A designed minibinder against a glyoxalase from Comamonadaceae: a case study in interface chemistry

The target is a glyoxalase from Comamonadaceae, of which the sequence shown may be a single domain.

Target sequence: MTIHAIHHVQLPLGRVAQQAVRDFYNGLLGLLELPHPQRQALRFLAGDQRIDLVPDDSAHPTSPVSHLALEVVGLPGLRNRLLDAGYTLDESRPLPGHLRFYVQDPAGNGLEFLEPDDSQSQTV

Starting minibinder: GDEEIRQLISLFASMMKRHAEIEDRGPDSEEEEKFYKELAESINSLMDYLLKYGKGLFDEWVRSQ

Co-folded model of the target and the binder:
């Protein structure tokens, strides 16, 4: 018996408009939106895994220590797109060997974006 | 092959349409409500299959919607 992979992740939509979530995941991140049988839910494809955002009337922000980490090719470009769109990035926690930052999606879910980069092997 | 994947994409689209029709009207019976929930499960299973074995064709179809 072997765990093979993360099949998908499910995150709360919170009380934000669905279009704000689409603008973020499809518009800024470039993820393909997939159909979801529940019209109130949204679904996106990250590599081979699904990210599902489902209604949650509790409107709770996720814990600051809980986040989804996404590996990126071309992270400096994504960084600029997010900054231009007005997102606040947390770049205060460097990871040796990587470019990395954290950001919240429109629903308040914590995200980490990282890309391997040998020039970042030294911690400041 | 590709023709089988295209047939499964057509089935997927039909299942999504049927599910939406029931959702708009509301299920008429306990039997239809059970079918509606099972249909959602079948949609997700077929999507997983298409993403694994038909990703190129499925992605193209999704973008065309």
């Amino acid at each position: 018996m072997t765990i093979h992979a993360i099949h998908h992740v499910q995150l709360p939509l919170g009380r934000v408009a669905q279009q704000a979530v689409r603008d973020f995941y499809n518009g800024l991140l470039g993820l393909l939106e997939l159909p979801h049988p529940q019209r109130q839910a949204l679904r996106f494809l990250a590599g081979d895994q699904r990210i599902d955002l489902v209604p949650d009337d509790s409107a709770h922000p996720t814990s600051p220590v809980s986040h989804l980490a996404l590996e990126v090719v071309g992270l400096p470009g994504l960084r600029n797109r997010l900054l231009d769109a007005g997102y606040t990035l947390d770049e205060s926690r460097p990871l040796p060997g990587h470019l990395r930052f954290y950001v919240q999606d429109p629903a308040g879910n914590g995200l980490e974006f990282l890309e391997p980069d040998d020039s970042q092997s030294q911690t400041v | 092959g590709d023709e089988e994947i295209r047939q499964l994409i057509s089935l997927f689209a039909s299942m999504m349409k049927r599910h939406a029709e029931i959702e708009d009207r509301g299920p008429d019976s306990e039997e239809e409500e059970k079918f509606y929930k099972e249909l959602a499960e079948s949609i997700n299973s077929l999507m997983d299959y298409l993403l694994k074995y038909g990703k190129g064709l499925f992605d193209e179809w999704v973008r065309s919607q």

The structures described here are computed models, and the effect of each sequence change was inferred from a structure prediction model's own assessment of the interface; nothing was measured.

The first step made three substitutions in the starting design: E23->W and D24->W near the end of helix 1, and L51->G in helix 2. It seems that this trio, when placed in the starting design, is strongly unfavorable to predicted binding. In the starting model, binder E23 and D24 both formed salt bridges with target R39, while binder L51 packed against target L34, L45 and R50. Tryptophan cannot supply the negative charge that R39 met, and glycine has no side chain with which to fill a greasy contact. Either loss could have contributed, but the three changes were not separated, and the variant gave no reliable model of its contacts. The starting design remained the best design so far.

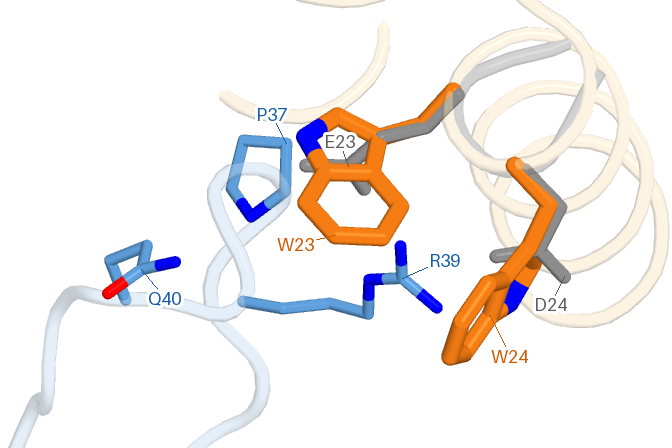
Binder substitutions E23->W and D24->W, with the variant laid onto the earlier design's pose; the old side chains are gray, the new ones orange, and target residues P37, R39 and Q40 blue. In every panel, a dashed line is a polar contact in that particular model; only those that persist from model to model count as bonds in the text.

The second step changed one residue near the end of helix 2, R63->W. With R63->W introduced, the predicted affinity of the binder for the target fell. Binder R63 had rested against target L32, and W63 did the same, while binder K55 gained a salt bridge with target D48. On contacts alone the variant looks no poorer than its parent, so they do not explain the decline. The starting design was kept.

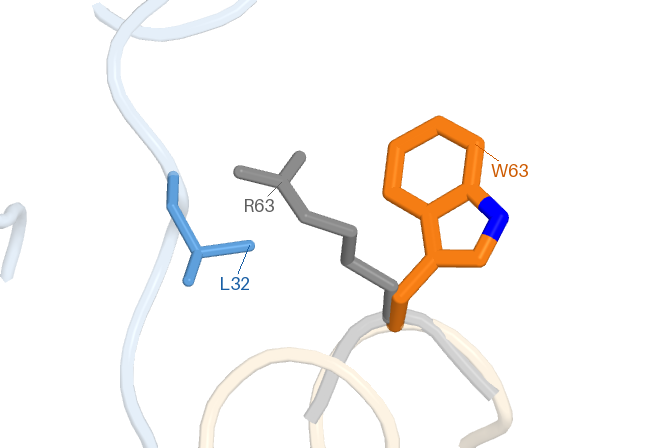
Binder substitution R63->W beside target residue L32.

The third step altered the middle of helix 2 with A40->K, N44->D and M47->E. Incorporating these three substitutions is predicted to reduce affinity greatly. Binder A40 had packed against target P37; N44 had touched P37 and hydrogen-bonded to target R43; M47 had covered target L34, P35 and R43. The set put charges where small, neutral or greasy side chains had been, which may have cost favorable packing against the prolines and leucine. Yet two of the new residues were acidic and lay near a target arginine, so charge alone does not account for the result. With no dependable model of the variant, blame cannot be divided among the three. The starting design stood.

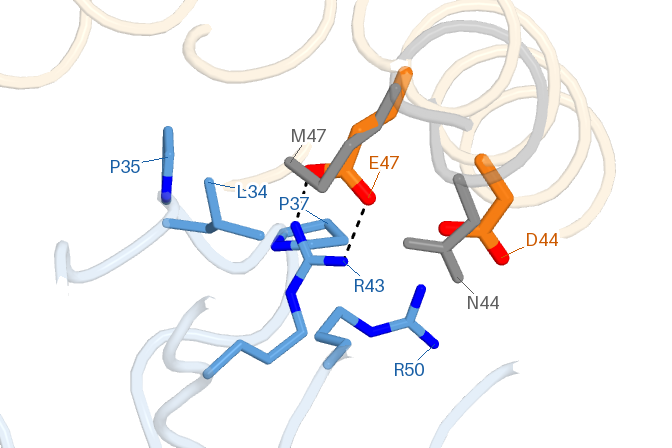
Binder substitutions N44->D and M47->E, with target residues L34, P35, P37, R43 and R50.

The fourth step tested a single position in helix 2. Change: D48->L. Effect on the binder's predicted hold on the target: much looser. Binder D48 had hydrogen-bonded to target H7 and formed a salt bridge with target R50. Leucine is similar in bulk but has neither charge nor hydrogen-bonding groups in its side chain, so the likely cause is the loss of both polar interactions. Again the variant's own contacts could not be modelled with confidence, and the starting design was retained.

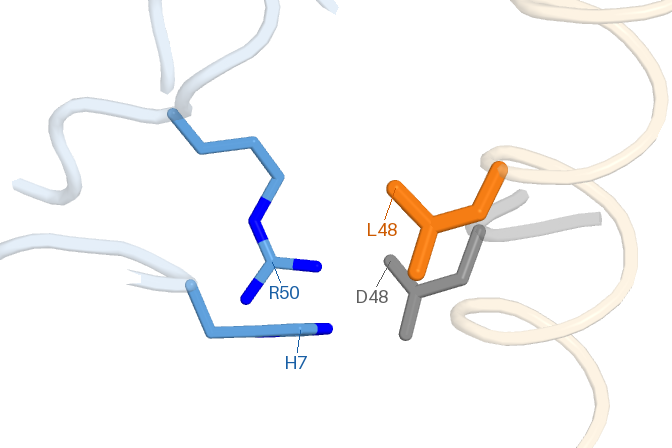
Binder substitution D48->L, with target residues H7 and R50.

The fifth step returned to position 47, this time alone, with M47->Q. It seems that M47->Q, when placed in the best design so far, is favorable to predicted binding. The methionine had packed on target L34, P35 and R43. The glutamine kept contact with L34 and added hydrogen bonds from its side chain to target R43 and to the backbone of target P35. A neutral, polar side chain of similar length probably suits this mixed surface because it can satisfy polar groups while still lying against the leucine. M47->Q was carried forward.

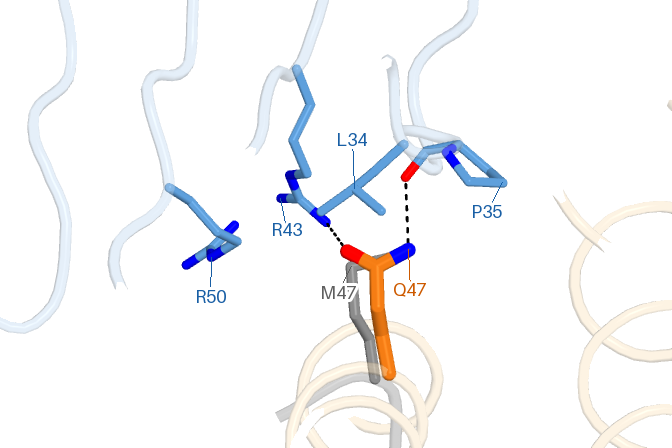
Binder substitution M47->Q, with target residues L34, P35, R43 and R50.

The sixth step combined D24->Q in helix 1 with F58->A and V62->Y in helix 2. With these three substitutions introduced, the predicted affinity of the binder for the target fell. Binder D24 lost its salt bridge with target R39, and A58 gave up the slight contact F58 had made with target L34. Y62 still touched target L32 and reached L45, but no longer P35. The binder also shifted: M16 moved from target P37 to L34, and H19 lost its hydrogen bond to the backbone of P37. Glutamine's lack of charge may explain part of the decline, though the three effects cannot be told apart. The design carrying Q47 remained the best design so far.

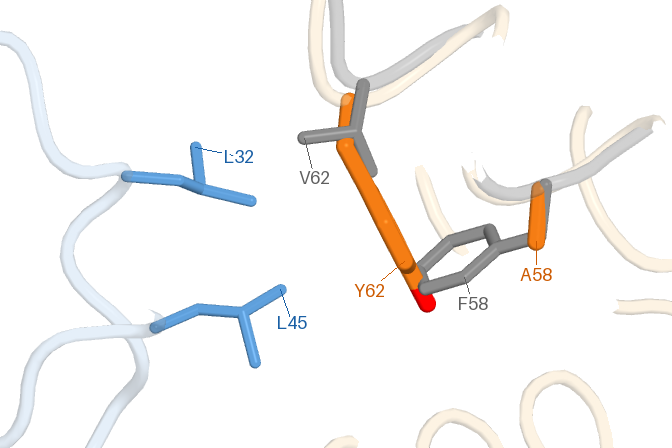
Binder substitutions F58->A and V62->Y, with the old binder laid onto the new pose and target residues L32 and L45 shown.

The seventh step brought together F12->L and E23->Q in helix 1 and N44->F in helix 2. Incorporating them is predicted to reduce affinity greatly. Binder F12 had packed on target P35, E23 had packed on and formed a salt bridge with target R39, and N44 had hydrogen-bonded to target R43. Glutamine removes the charge that paired with R39, and phenylalanine cannot replace asparagine's side-chain hydrogen bond; these are plausible costs, but no one substitution can be singled out. The variant's contacts were too uncertain to read, and the best design so far was unchanged.

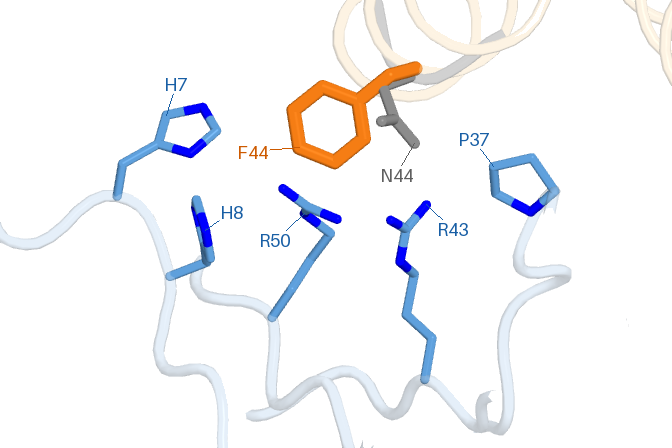
Binder substitution N44->F, with the variant laid onto the earlier design's pose and target residues H7, H8, P37, R43 and R50 shown.

The eighth step addressed position 58 alone. Change: F58->R. Effect on the binder's predicted hold on the target: much looser. Binder F58 had only grazed target L34. R58 gained a salt bridge with target D48 and a hydrogen bond to the backbone of target G47, but contacts elsewhere disappeared: binder E23 no longer packed on target R39, A40 no longer packed on target P37, and binder D48 lost its hydrogen bond to target H7. The new polar contacts apparently did not repay those losses. F58 was kept.

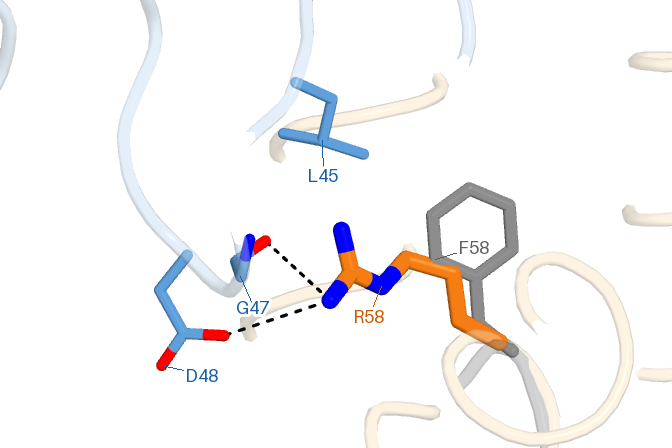
Binder substitution F58->R, with the old binder laid onto the new pose and target residues L45, G47 and D48 shown.

The ninth step joined H19->Y in helix 1 with Y53->N and K55->R in helix 2. It seems that this trio, when placed in the best design so far, is favorable to predicted binding. H19 had packed on target P37 and hydrogen-bonded to its backbone; Y19 gave up that bond but packed on both P37 and Q38. Position 53 had no steady target contact before or after. K55, without a steady contact by this stage, became an arginine that packed on target L45, hydrogen-bonded to the backbone of G47 and formed a salt bridge with target D48. Tyrosine's broad aromatic face is a reasonable match for a proline, but the gain belongs to the set. All three substitutions were carried forward.

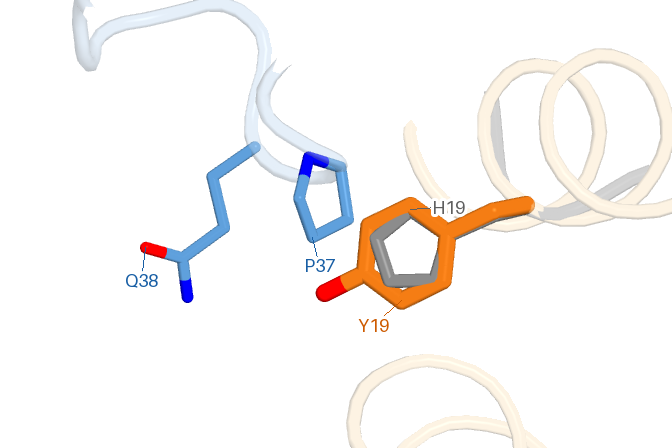
Binder substitution H19->Y, with target residues P37 and Q38.

The tenth step made E23->D and D24->S in helix 1 and R55->K in helix 2. With these substitutions introduced, the predicted affinity of the binder for the target fell. D23 kept a salt bridge with target R39 but lost the packing and the hydrogen bond to that residue's backbone, S24 barely met R39, and K55 retained only a slight contact with target L45. Aspartate's shorter side chain and serine's lack of charge may both have weakened the grip on R39, although the changes were not isolated. The best design so far kept E23, D24 and R55.

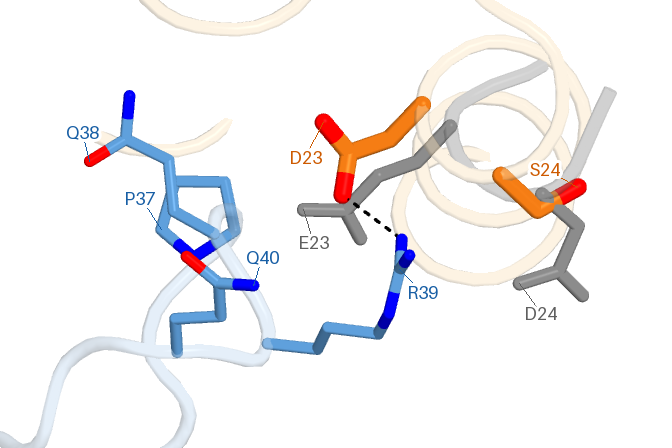
Binder substitutions E23->D and D24->S, with target residues P37, Q38, R39 and Q40.

The eleventh step tried another aromatic residue at position 58, F58->Y. Incorporating F58->Y is predicted to leave affinity about the same. F58 had lightly touched target L34, and Y58 lightly touched L34 and P35. The two side chains are close in size and both aromatic, which fits the small effect. The substitution was not carried forward.

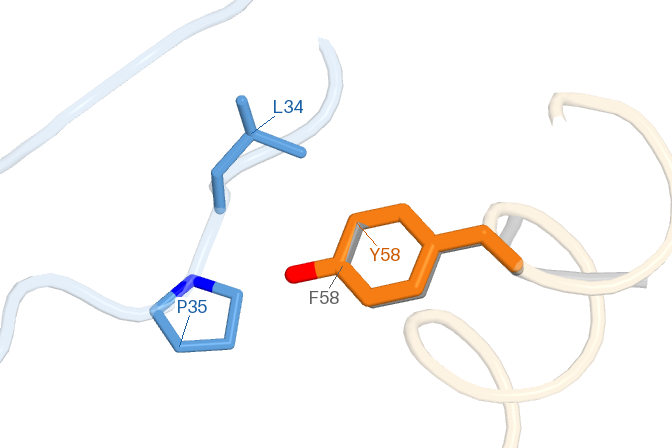
Binder substitution F58->Y, with target residues L34 and P35.

The twelfth step gathered three changes in helix 2. Change: N44->V, D48->R and W61->I. Effect on the binder's predicted hold on the target: much looser. Binder N44 had hydrogen-bonded to target R43, binder D48 to target H7, and W61 had made slight contact with target P35. Valine cannot form the asparagine's side-chain hydrogen bond, and arginine reverses the charge at 48 close to target R50, so repulsion there is a plausible part of the cost. The combination does not show how much each change mattered, and no trustworthy contacts were modelled for it. The best design so far stayed in place.

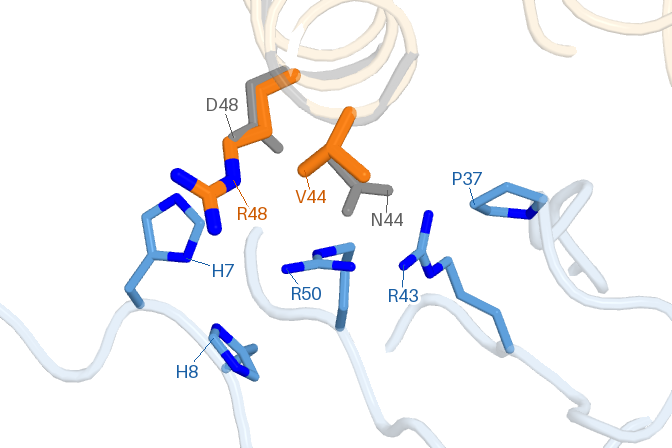
Binder substitutions N44->V and D48->R, with the variant laid onto the earlier design's pose and target residues H7, H8, P37, R43 and R50 shown.

The thirteenth step examined position 55 by itself, with R55->S. It seems that R55->S, when placed in the best design so far, is nearly inconsequential for predicted binding. The arginine's packing on target L45, its hydrogen bond to the backbone of G47 and its salt bridge with target D48 all vanished, and S55 made no steady contact. These interactions, however appealing in the model, therefore seem to contribute little overall. R55 was retained.

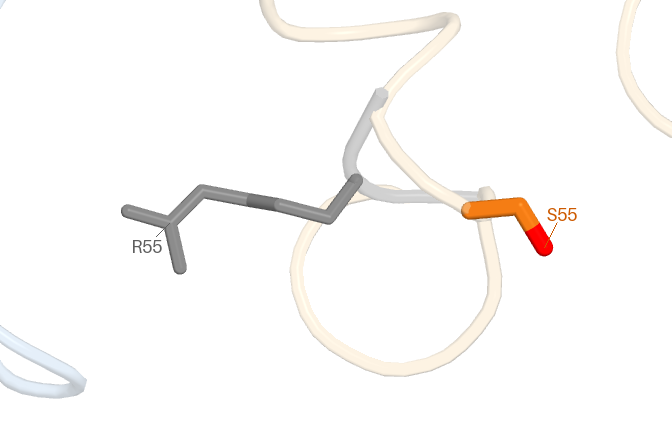
Binder substitution R55->S, with the old binder laid onto the new pose; no target residue is close enough to be drawn.

The fourteenth step shortened a side chain in helix 1, M16->V. With M16->V introduced, the predicted affinity of the binder for the target fell. M16 had packed across target P35, H36 and P37, whereas V16 reached only P35. Binder E23 gained contact with target Q38 but lost its salt bridge with R39, and binder V62 no longer packed on P35. Valine is probably too small to cover the stretch that methionine spanned. M16 remained.

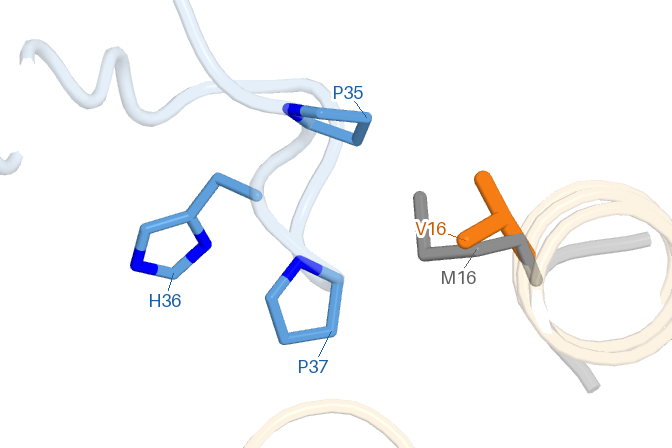
Binder substitution M16->V, with target residues P35, H36 and P37.

The fifteenth step revisited position 55 with R55->H. Incorporating R55->H is predicted to leave affinity about the same. As with serine, the arginine's contacts with target L45, G47 and D48 were lost and nothing steady replaced them; binder M16 also let go of target H36. The result again suggests that position 55 tolerates the loss of its contacts. R55 was kept.

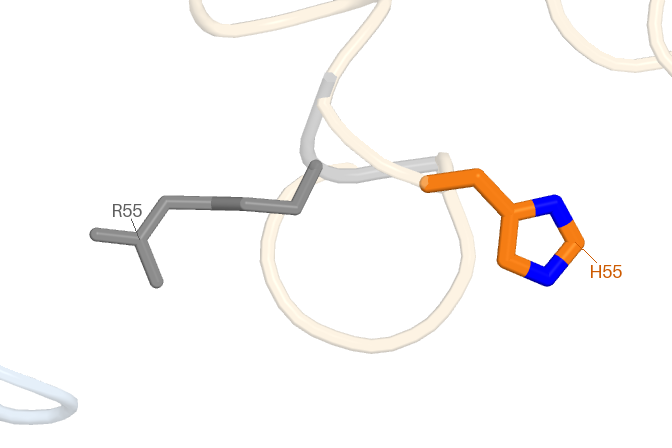
Binder substitution R55->H, with the old binder laid onto the new pose; no target residue is close enough to be drawn.

The sixteenth step replaced an acidic residue in the later part of helix 2. Change: D59->I. Effect on the binder's predicted hold on the target: tighter. Both D59 and I59 packed on target L32, while binder R63 lost its own contact with that leucine. A greasy side chain is likely a better partner for leucine than a charged one, which may explain the gain despite the lost neighbor. D59->I was carried forward.

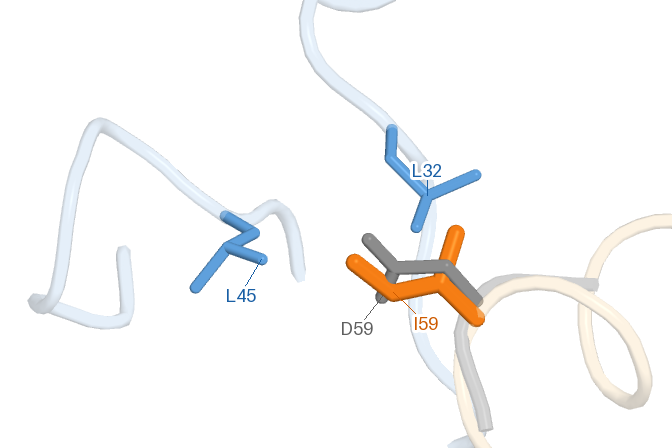
Binder substitution D59->I, with target residues L32 and L45.

That was the last step, and its product is the best design overall, predicted to bind far better than the starting design. It differs from the start by H19->Y, M47->Q, Y53->N, K55->R and D59->I.

Final minibinder: GDEEIRQLISLFASMMKRYAEIEDRGPDSEEEEKFYKELAESINSLQDYLLKNGRGLFIEWVRSQ

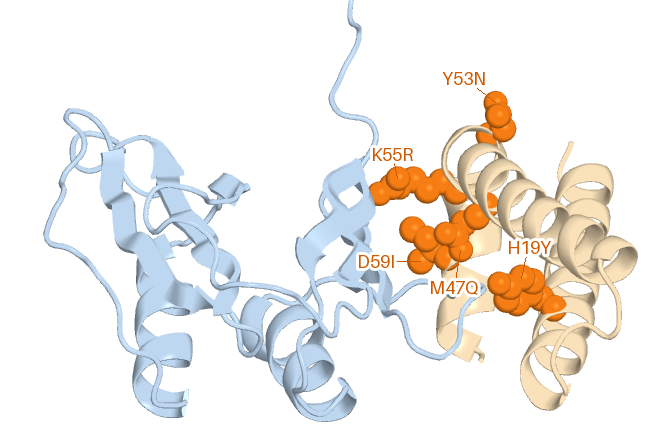
The whole final complex, with the target pale blue, the binder pale orange, and the side chains that differ from the starting design shown as orange spheres.

Taken together, the predictions favor a binder that meets this target's L32 to R39 stretch with well-fitted greasy and aromatic side chains, and its arginines with acidic or neutral polar ones. Along helix 1, F12, M16 and Y19 cover target P35 to Q38. Methionine was preferred to the smaller valine at 16; tyrosine at 19 belonged to a favorable set, so its own share is unproven. E23 and D24 face target R39, and every set that altered either one was predicted to do worse, which supports keeping acidic residues there without proving each one's worth.

In helix 2, D48 is the clearest polar requirement: leucine alone was severely unfavorable, and arginine appeared in a set that fared as badly. Position 47 favors neutral glutamine, which serves target L34, P35 and R43 together. N44 is best left as asparagine, though its replacements were only tested in company. Position 59 favors isoleucine against target L32, whereas tryptophan at 63 was unfavorable for reasons the contacts do not reveal. Position 58 accepts phenylalanine or tyrosine but not arginine, and position 55 is permissive, with serine and histidine about equal to arginine. The main things to avoid are removing the acidic partners of the target's arginines, shortening side chains that span its prolines, and trusting a new salt bridge at the edge to make up for contacts lost elsewhere.